# Antibody mutations at the NapD interface

The target is the chaperone NapD: MPATECPSRREILTGRLSDHPVVAEAHVSSLVVHVRPEQAASARVAMECMPGVEIHAAAAGKLIVTLETESDAEIVTRLNAISLLDGVMSAALVFHHVEADAGSAAGRA

The starting antibody Fv, with its heavy (HC) and light (LC) chains each numbered sequentially: VH: QVQLVQSGAEVKKPGSSVKVSCKASGYTFTDDAISWVRQAPGQGLEYLGIISPWDGMTNYNEKFKGRVTITADKSTSTAYMELSSLRSEDTAVYYCARAEVDLEEMFVSLFVWGQGTMVTVSS VL: DVVMTQSPLSLPVTLGQPASISCRSSQSRLRSIVNSFLYWFQQRPGQSPRRLIYKASNRYSGVPDRFSGSGSGTDFTLKISRVEAEDVGVYYCMQSYKNPGTFGQGTKLEIK

Folding the sequences together gives this model.
């Protein structure tokens, strides 16, 4: 079960994007990811290794995927990474929601 | 007419395994997922996991990971839940439920429930 | 795990009177997304659970309009405007945004 073994190079790119100080924001995005059946299992494993990515369900070769990020730039990075996975025919953003991070807000009390 | 019909009641000894079946009809089996939920006598509902029959994808409640295995057979439109290393705490009614997947509104809900399967674990 | 807390756990109601059941989520981040993955179920005595509400406020087909759901963020409410004898049973809220999906403890509705 190789679920804990993940490529580190994507993390390096993500880490660089989060280096400067910002007001904490929490983003959630919903994606539809269309995969070929023969690569669906490997694509799932790769997506599960990506920070903030969760796969909720599949129907007829399409996956409902949510992505939690700290910025708009991370959304683009993750969407591009998903789109490039072997067997992924498309990855489309359907919904995007942003709110202030409750942890940051609680610090102001 | 959408239906989920489960296998019959089982009496098991501690340490054994049980495999409950859930046969789906009235819809295309690979269109939606199947979730498994249990209910101990006099208690609330507890989620076990979900399977997508289209590709066999599963997600499990971590509490049961290592003991629960959920599978699906597309040729018979049947999902299975197997729970191993049974204990008396596993005495419960086990339900399967069709998890509706709405791609346009991006939600997953428990749509149709099976009749439940009583599993009794006693020495 | 996201904890769903229902209140009250036991709800005796006079026939024809309103009933209100509260459900609170322990989700601390992205709380507004829980609306899209918040469900209510009814379980009559001796039966399987049955769907009532999806996305916090939408009734499923066949659910009487005396049932309504509301709320957002961490606080959700199921209301029955006029309780009928057939409404006896246990009511559960459930979230499915975070794995594992989790249910509230249940609220047992009884006729006084």
């Amino acid at each position: 079960m190789p679920a804990t073994e993940c490529p580190s190079r994507r993390e390096i790119l993500t880490g660089r994007l989060s280096d400067h100080p910002v007001v904490a924001e929490a983003h959630v995005s919903s994606l539809v990811v269309h995969v070929r059946p023969e690569q669906a299992a490997s694509a799932r494993v790769a997506m599960e290794c990506m920070p903030g990515v969760e796969i909720h369900a599949a129907a007829a070769g399409k996956l409902i995927v949510t992505l939690e990020t700290e910025s708009d730039a991370e959304i683009v990075t993750r969407l591009n990474a998903i789109s490039l996975l072997d067997g992924v025919m498309s990855a489309a953003l359907v919904f995007h929601h942003v709110e202030a991070d409750a942890g940051s807000a609680a610090g102001r009390a | 007419q959408v239906q989920l019909v489960q296998s019959g009641a089982e009496v098991k000894k501690p340490g054994s395994s049980v495999k409950v079946s859930c046969k789906a009809s009235g819809y295309t089996f690979t269109d939606d997922a199947i979730s498994w939920v249990r209910q101990a006598p006099g208690q609330g509902l507890e989620y076990l996991g979900i399977i997508s029959p289209w590709d066999g994808m599963t997600n499990y409640n971590e509490k049961f990971k290592g003991r629960v295995t959920i599978t699906a057979d597309k040729s018979t439109s049947t999902a299975y839940m197997e729970l191993s290393s049974l204990r008396s705490e596993d005495t419960a009614v086990y339900y399967c439920a069709r998890a509706e997947v709405d791609l346009e509104e991006m939600f997953v809900s428990l749509f149709v429930w099976g009749q439940g399967t009583m599993v009794t674990v006693s020495s | 795990d996201v904890v769903m807390t229902q209140s009250p756990l036991s709800l005796p109601v006079t026939l024809g009177q309103p009933a209100s059941i509260s459900c609170r989520s322990s989700q601390s981040r992205l709380r507004s997304i829980v609306n899209s993955f918040l469900y209510w179920f009814q379980q009559r005595p001796g039966q399987s659970p049955r769907r009532l509400i999806y996305k916090a406020s939408n009734r499923y087909s066949g659910v009487p309009d005396r049932f309504s759901g509301s709320g957002s963020g961490t606080d959700f409410t199921l209301k029955i405007s006029r309780v009928e004898a057939e409404d006896v049973g246990v009511y559960y809220c459930m979230q499915s945004y975070k794995n594992p999906g989790t249910f509230g403890q249940g609220t047992k509705l009884e006729i006084k």

All structures and binding changes here are computed predictions, unconfirmed by measurement.

## Candidate 1

Does HC F107S strengthen the antibody's hold on NapD?

No, predicted binding stays roughly where it was, and the start remains the current lead. HC Phe107, in CDR-H3, has no lasting target contact, and serine only grazes NapD Ile64, so the ring appears dispensable.

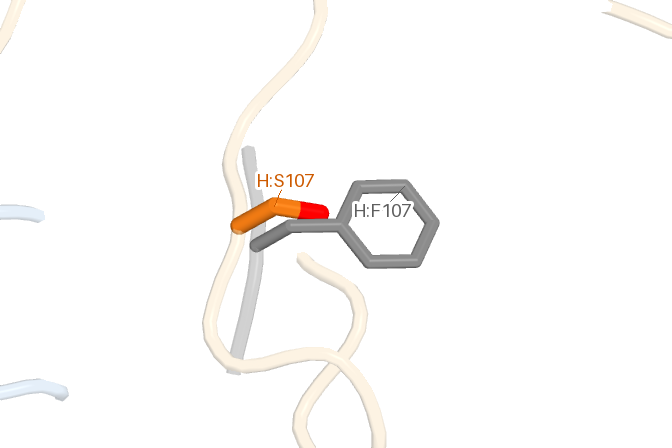
HC F107S, with the old side chain gray and the new one orange; target residues, blue in close-ups, are too distant to appear. Each close-up shows one of several predicted models, with close polar atoms joined by dashes; the description keeps to bonds found in a majority of the models.

## Candidate 2

Would HC M106E help or hurt the interaction?

Neither, really, by prediction. HC Met106 in CDR-H3 lies against NapD Ser30, Val32, Ile64 and Val94, while glutamate keeps only Val94. A charge seems ill suited to these mostly nonpolar strand residues, so the contacts leave this tolerance unexplained.

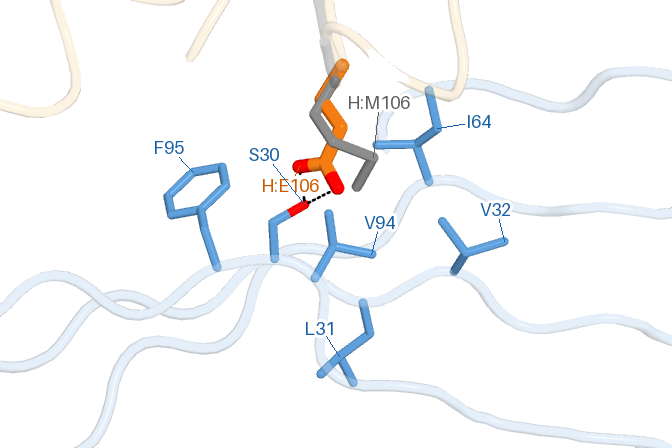
HC M106E beside NapD Ser30, Val32, Ile64 and Val94.

## Candidate 3

Is the LC L30V variant a stronger binder than the current lead?

No, it is modelled as equivalent. LC Leu30 in CDR-L1 meets NapD Ala26, His27, Val28, Glu68 and Glu99, with a backbone hydrogen bond to Glu99. The shorter valine merely brushes Glu99. Elsewhere, LC Lys98 reaches NapD Glu54, and HC Trp54 leaves NapD Val35 and Ala40. Leucine's broad contact evidently is not essential.

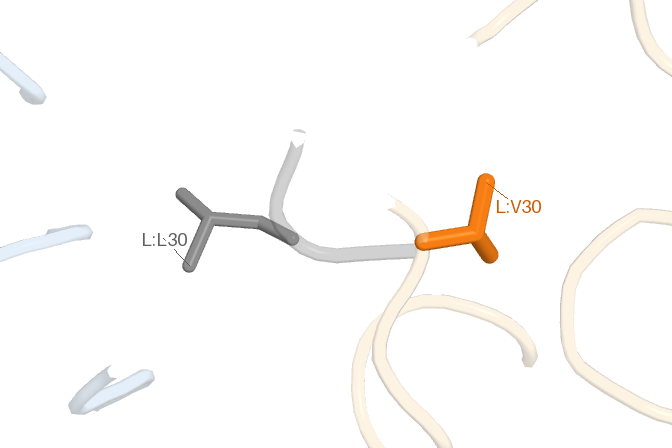
LC L30V, with the old binder overlaid on the new pose.

## Candidate 4

Is LC R29N bad news for binding?

Yes, predicted binding suffers. LC Arg29 in CDR-L1 forms a salt bridge with NapD Asp101, which neutral asparagine cannot reproduce. That may be the cost, but the variant cannot be placed reliably on the target.

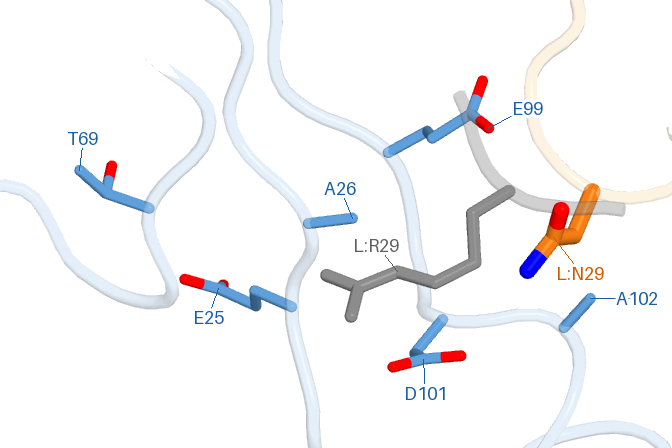
LC R29N overlaid on the earlier pose, near NapD Ala26, Glu99 and Asp101.

## Candidate 5

Does HC D31R tighten the antibody's grip?

No, computed binding hardly moves. HC Asp31 in CDR-H1 skims NapD Ala58 and Ala59, and arginine skims Ala59 and Ala60, while HC Trp54 loses NapD Val35. These alanines offer no partner for either charge, which may be why the reversal matters little.

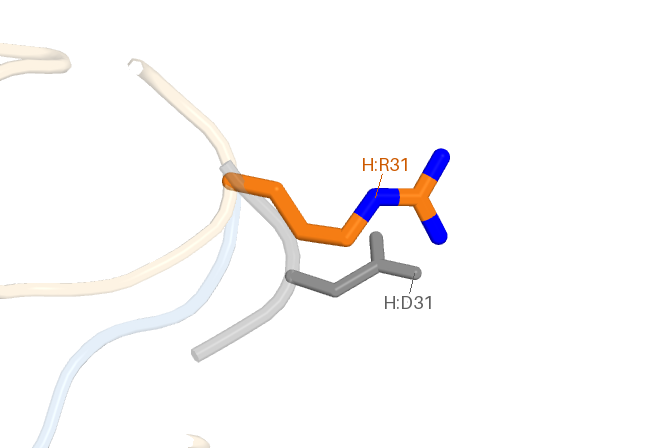
HC D31R, with no target residue close enough to draw.

## Candidate 6

Would LC R29H help or hurt?

Hurt, the prediction says. Histidine is shorter than arginine and mostly uncharged, so it probably cannot sustain the salt bridge to NapD Asp101. The variant's pose is too uncertain to confirm this.

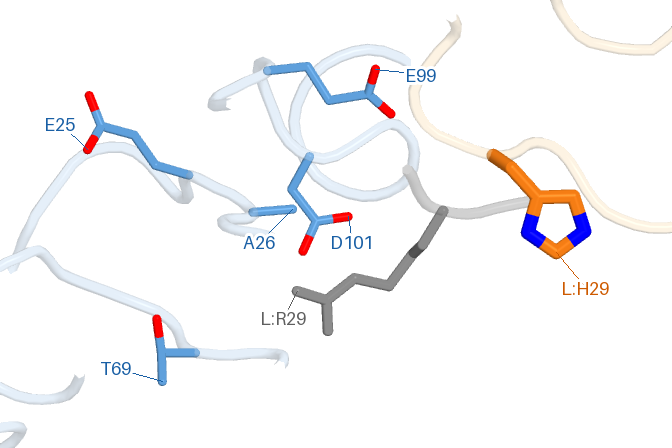
LC R29H overlaid on the earlier pose, near NapD Glu25, Glu99 and Asp101.

## Candidate 7

Is the HC I50L variant a stronger binder than the current lead?

No, it is predicted to be equivalent. Neither side chain at this CDR-H2 position steadily engages the target, and both are similarly hydrophobic. HC Trp54 gains NapD Arg36 and HC Val101 loses NapD Ala57, to little net effect.

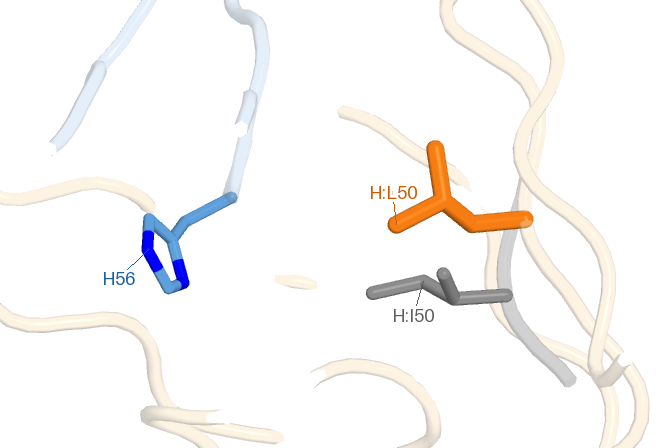
HC I50L near NapD His56.

## Candidate 8

Is HC D55V bad news for binding?

No, good news: predicted binding rises sharply, and this becomes the current lead. HC Asp55 in CDR-H2 rests against NapD's helical Ala40, whereas valine covers both Ala40 and Pro37. This nonpolar patch likely prefers a hydrophobic group to a carboxylate that must shed water.

Nearby, HC Ser52 gains a hydrogen bond to the NapD Ala58 backbone, and the HC Thr58 backbone bonds to NapD Arg44, although HC Trp54 gives up NapD Ala40.

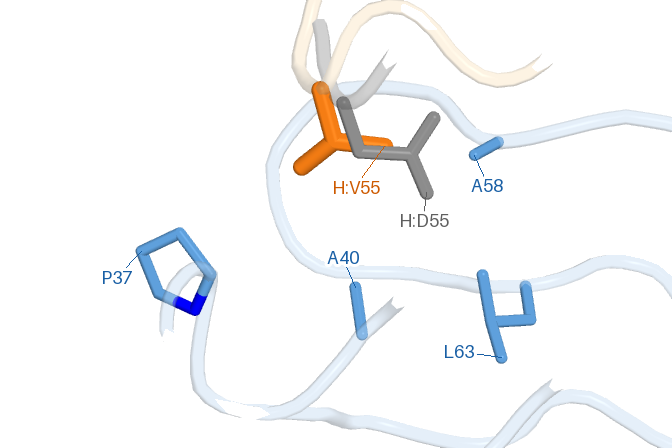
HC D55V beside NapD Pro37, Ala40, Ala58 and Leu63.

## Candidate 9

Does HC W54Y strengthen the hold on NapD?

Yes, modelled binding strengthens, and the mutation joins HC D55V in the current lead. HC Trp54 in CDR-H2 spans NapD Val35, Pro37, Ala59, Ala60 and Gly61. Tyrosine keeps the loop residues Pro37, Ala60 and Gly61, while LC Tyr97 loses its packing against NapD Glu68. The smaller ring may fit these loops more comfortably, though contacts alone do not explain the gain.

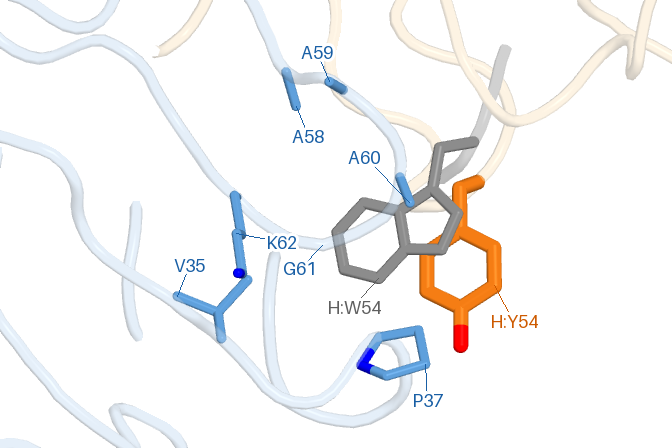
HC W54Y beside NapD Val35, Pro37, Ala60 and Gly61.

## Candidate 10

Would HC A33I help or hurt the interaction?

It is predicted to hurt badly. Both alanine and isoleucine at this CDR-H1 site only graze NapD Ala57 and Ala58. However, HC Val101 loses NapD Ala58, and HC Leu103 loses NapD Val32 and Ala59. The extra bulk may displace CDR-H3, at a cost that new LC contacts with NapD Phe95 and His56 do not repay.

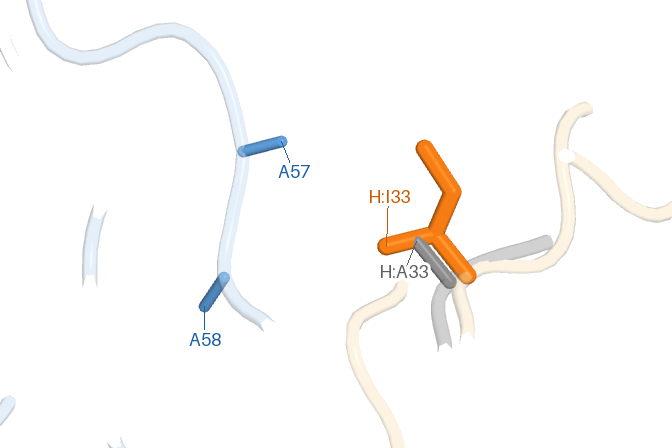
HC A33I near NapD Ala57 and Ala58.

## Candidate 11

Is the HC S52D variant a stronger binder than the current lead?

No, it is computed to be far weaker. HC Ser52 in CDR-H2 hydrogen-bonds to the backbone of NapD Ala58. Aspartate bonds instead to the backbone of Ala59, Ala60 and Gly61, and the LC gains polar contacts with NapD Glu54 and His56.

Yet the backbone bond between HC Thr30 and NapD Ala60 disappears, HC Tyr54 leaves NapD Gly61, and HC Val101 leaves NapD Ala58. Burying a charge and disturbing its neighbours plausibly outweigh the new bonds.

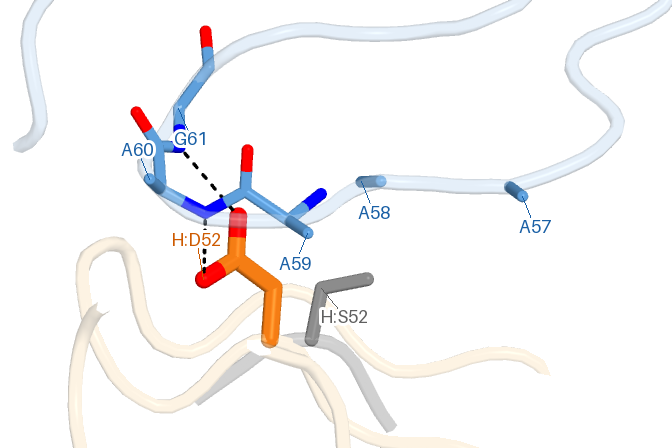
HC S52D beside NapD Ala57 through Gly61.

## Candidate 12

Is LC F37V bad news for binding?

Yes, predicted binding suffers greatly. LC Phe37 in CDR-L1 leans on NapD Thr66, while valine finds no stable contact. The pose shifts, and HC Met106 loses NapD Leu31, Val32 and Ile64. The ring may brace the antibody against the target's strands.

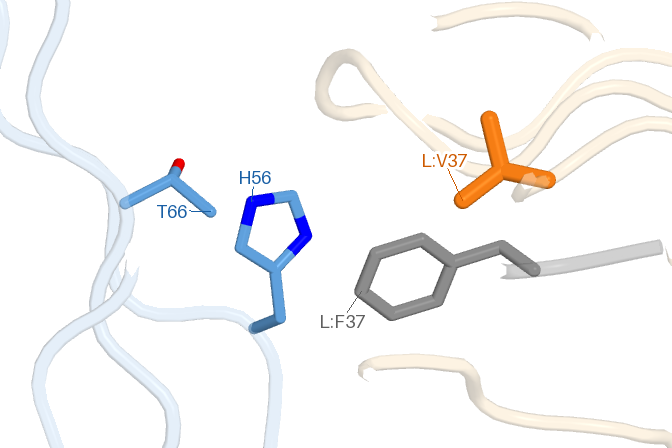
LC F37V near NapD His56 and Thr66.

## Candidate 13

Does HC F111D strengthen the antibody's hold?

Yes, binding is predicted to strengthen, and the current lead takes on this mutation. Neither residue at this CDR-H3 position has a persistent target contact. LC Tyr97 settles back against NapD Glu68, while LC Leu30 loses NapD His27 and its backbone bond to NapD Glu99. The effect seems indirect, and its cause is unclear.

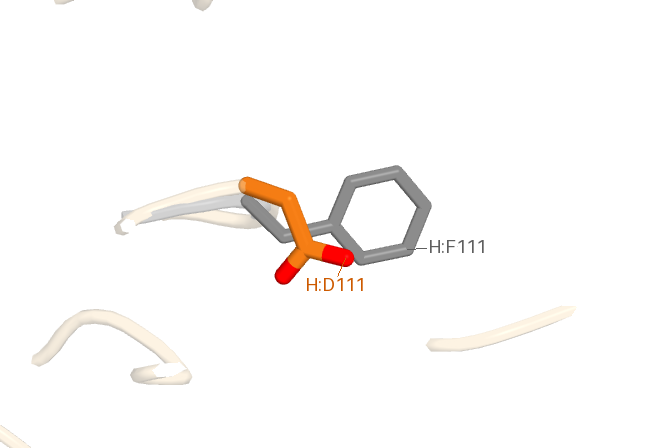
HC F111D, with the old binder overlaid on the new pose.

## Candidate 14

Would HC Y54R help or hurt?

Hurt, and by a wide predicted margin. HC Tyr54 covers NapD Pro37, Ala60 and Gly61, but arginine retains only Ala60. HC Met57 also loses NapD Leu63, although HC Asn59 gains hydrogen bonds to NapD Arg44 and the Ile55 backbone. These loops appear to prefer an aromatic face to a flexible, charged chain.

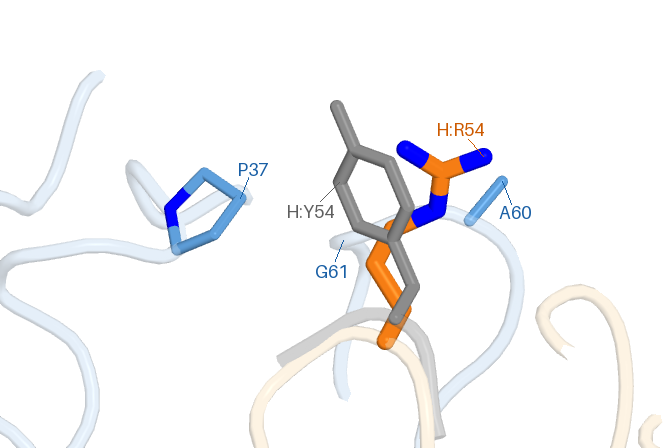
HC Y54R beside NapD Pro37, Ala60 and Gly61.

## Candidate 15

Is the LC R29S variant a stronger binder than the current lead?

No, the two are modelled as equivalent. In this lead, LC Arg29 only brushes NapD Ala26 and Asp101. Serine lightly touches NapD Glu99 and Asp101, and LC Ser32 loses its hydrogen bond to NapD His97. The salt bridge is already absent, which may explain why serine is tolerated here while asparagine and histidine set back the starting design.

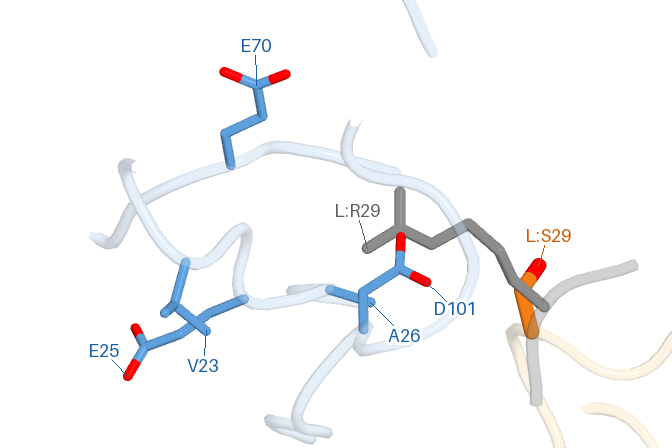
LC R29S near NapD Glu25, Ala26 and Asp101.

## Candidate 16

Is LC L30K bad news for binding?

No, the prediction is neutral, and the current lead stands. Leucine and lysine both just skim NapD Glu99, and a new salt bridge from LC Arg31 to NapD Asp101 brings no clear benefit. As with valine, this position seems permissive.

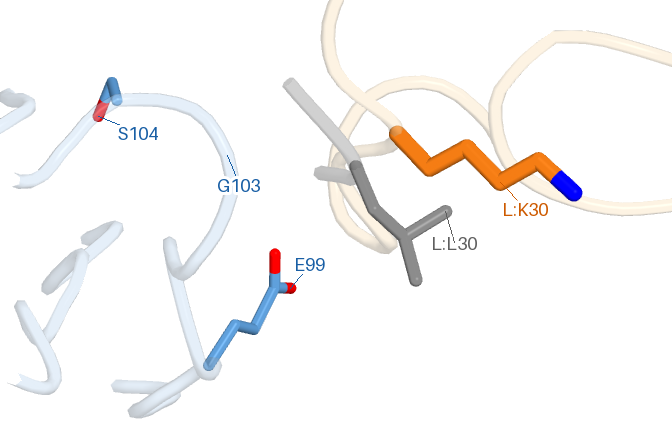
LC L30K near NapD Glu99, Gly103 and Ser104.

## Which design comes out best?

The design carrying HC D55V+W54Y+F111D is predicted to bind far better than the start, and its interface is modelled with confidence.

Its sequence: VH: QVQLVQSGAEVKKPGSSVKVSCKASGYTFTDDAISWVRQAPGQGLEYLGIISPYVGMTNYNEKFKGRVTITADKSTSTAYMELSSLRSEDTAVYYCARAEVDLEEMFVSLDVWGQGTMVTVSS VL: DVVMTQSPLSLPVTLGQPASISCRSSQSRLRSIVNSFLYWFQQRPGQSPRRLIYKASNRYSGVPDRFSGSGSGTDFTLKISRVEAEDVGVYYCMQSYKNPGTFGQGTKLEIK

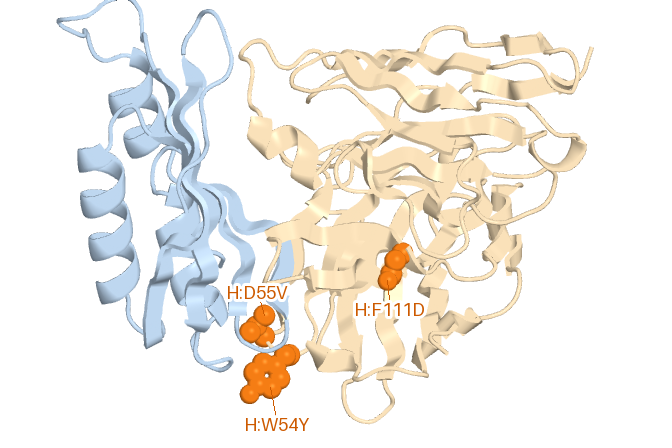
The final complex, with NapD pale blue, the antibody pale orange and the side chains of HC D55V+W54Y+F111D as orange spheres.

## What does NapD want from a binder?

The predictions favor an uncharged CDR-H2 surface against NapD Pro37, Ala40 and Ala58 through Gly61. That means hydrophobic valine at HC 55, an aromatic ring at HC 54, preferably tyrosine, and a small hydrogen-bonding serine at HC 52. They also favor a small HC Ala33, an aromatic LC Phe37 against NapD His56 and Thr66, and, apparently indirectly, HC Asp111.

In the final model, HC Val101, Leu103 and Met106 cover the nonpolar strands around NapD Ile64, though HC 106 tolerates glutamate in the starting design. LC Ser32 bonds to NapD His97 and Glu99, and LC Tyr97 and Lys98 pair with NapD Glu68, but no mutation tests these polar residues directly.

The predictions argue against aspartate at HC 52 or 55, arginine at HC 54, extra bulk at HC 33 and a smaller side chain at LC 37. They favor keeping LC Arg29 wherever it forms its salt bridge. Extra hydrogen bonds alone are a poor guide, especially when they come at the expense of neighbouring packing.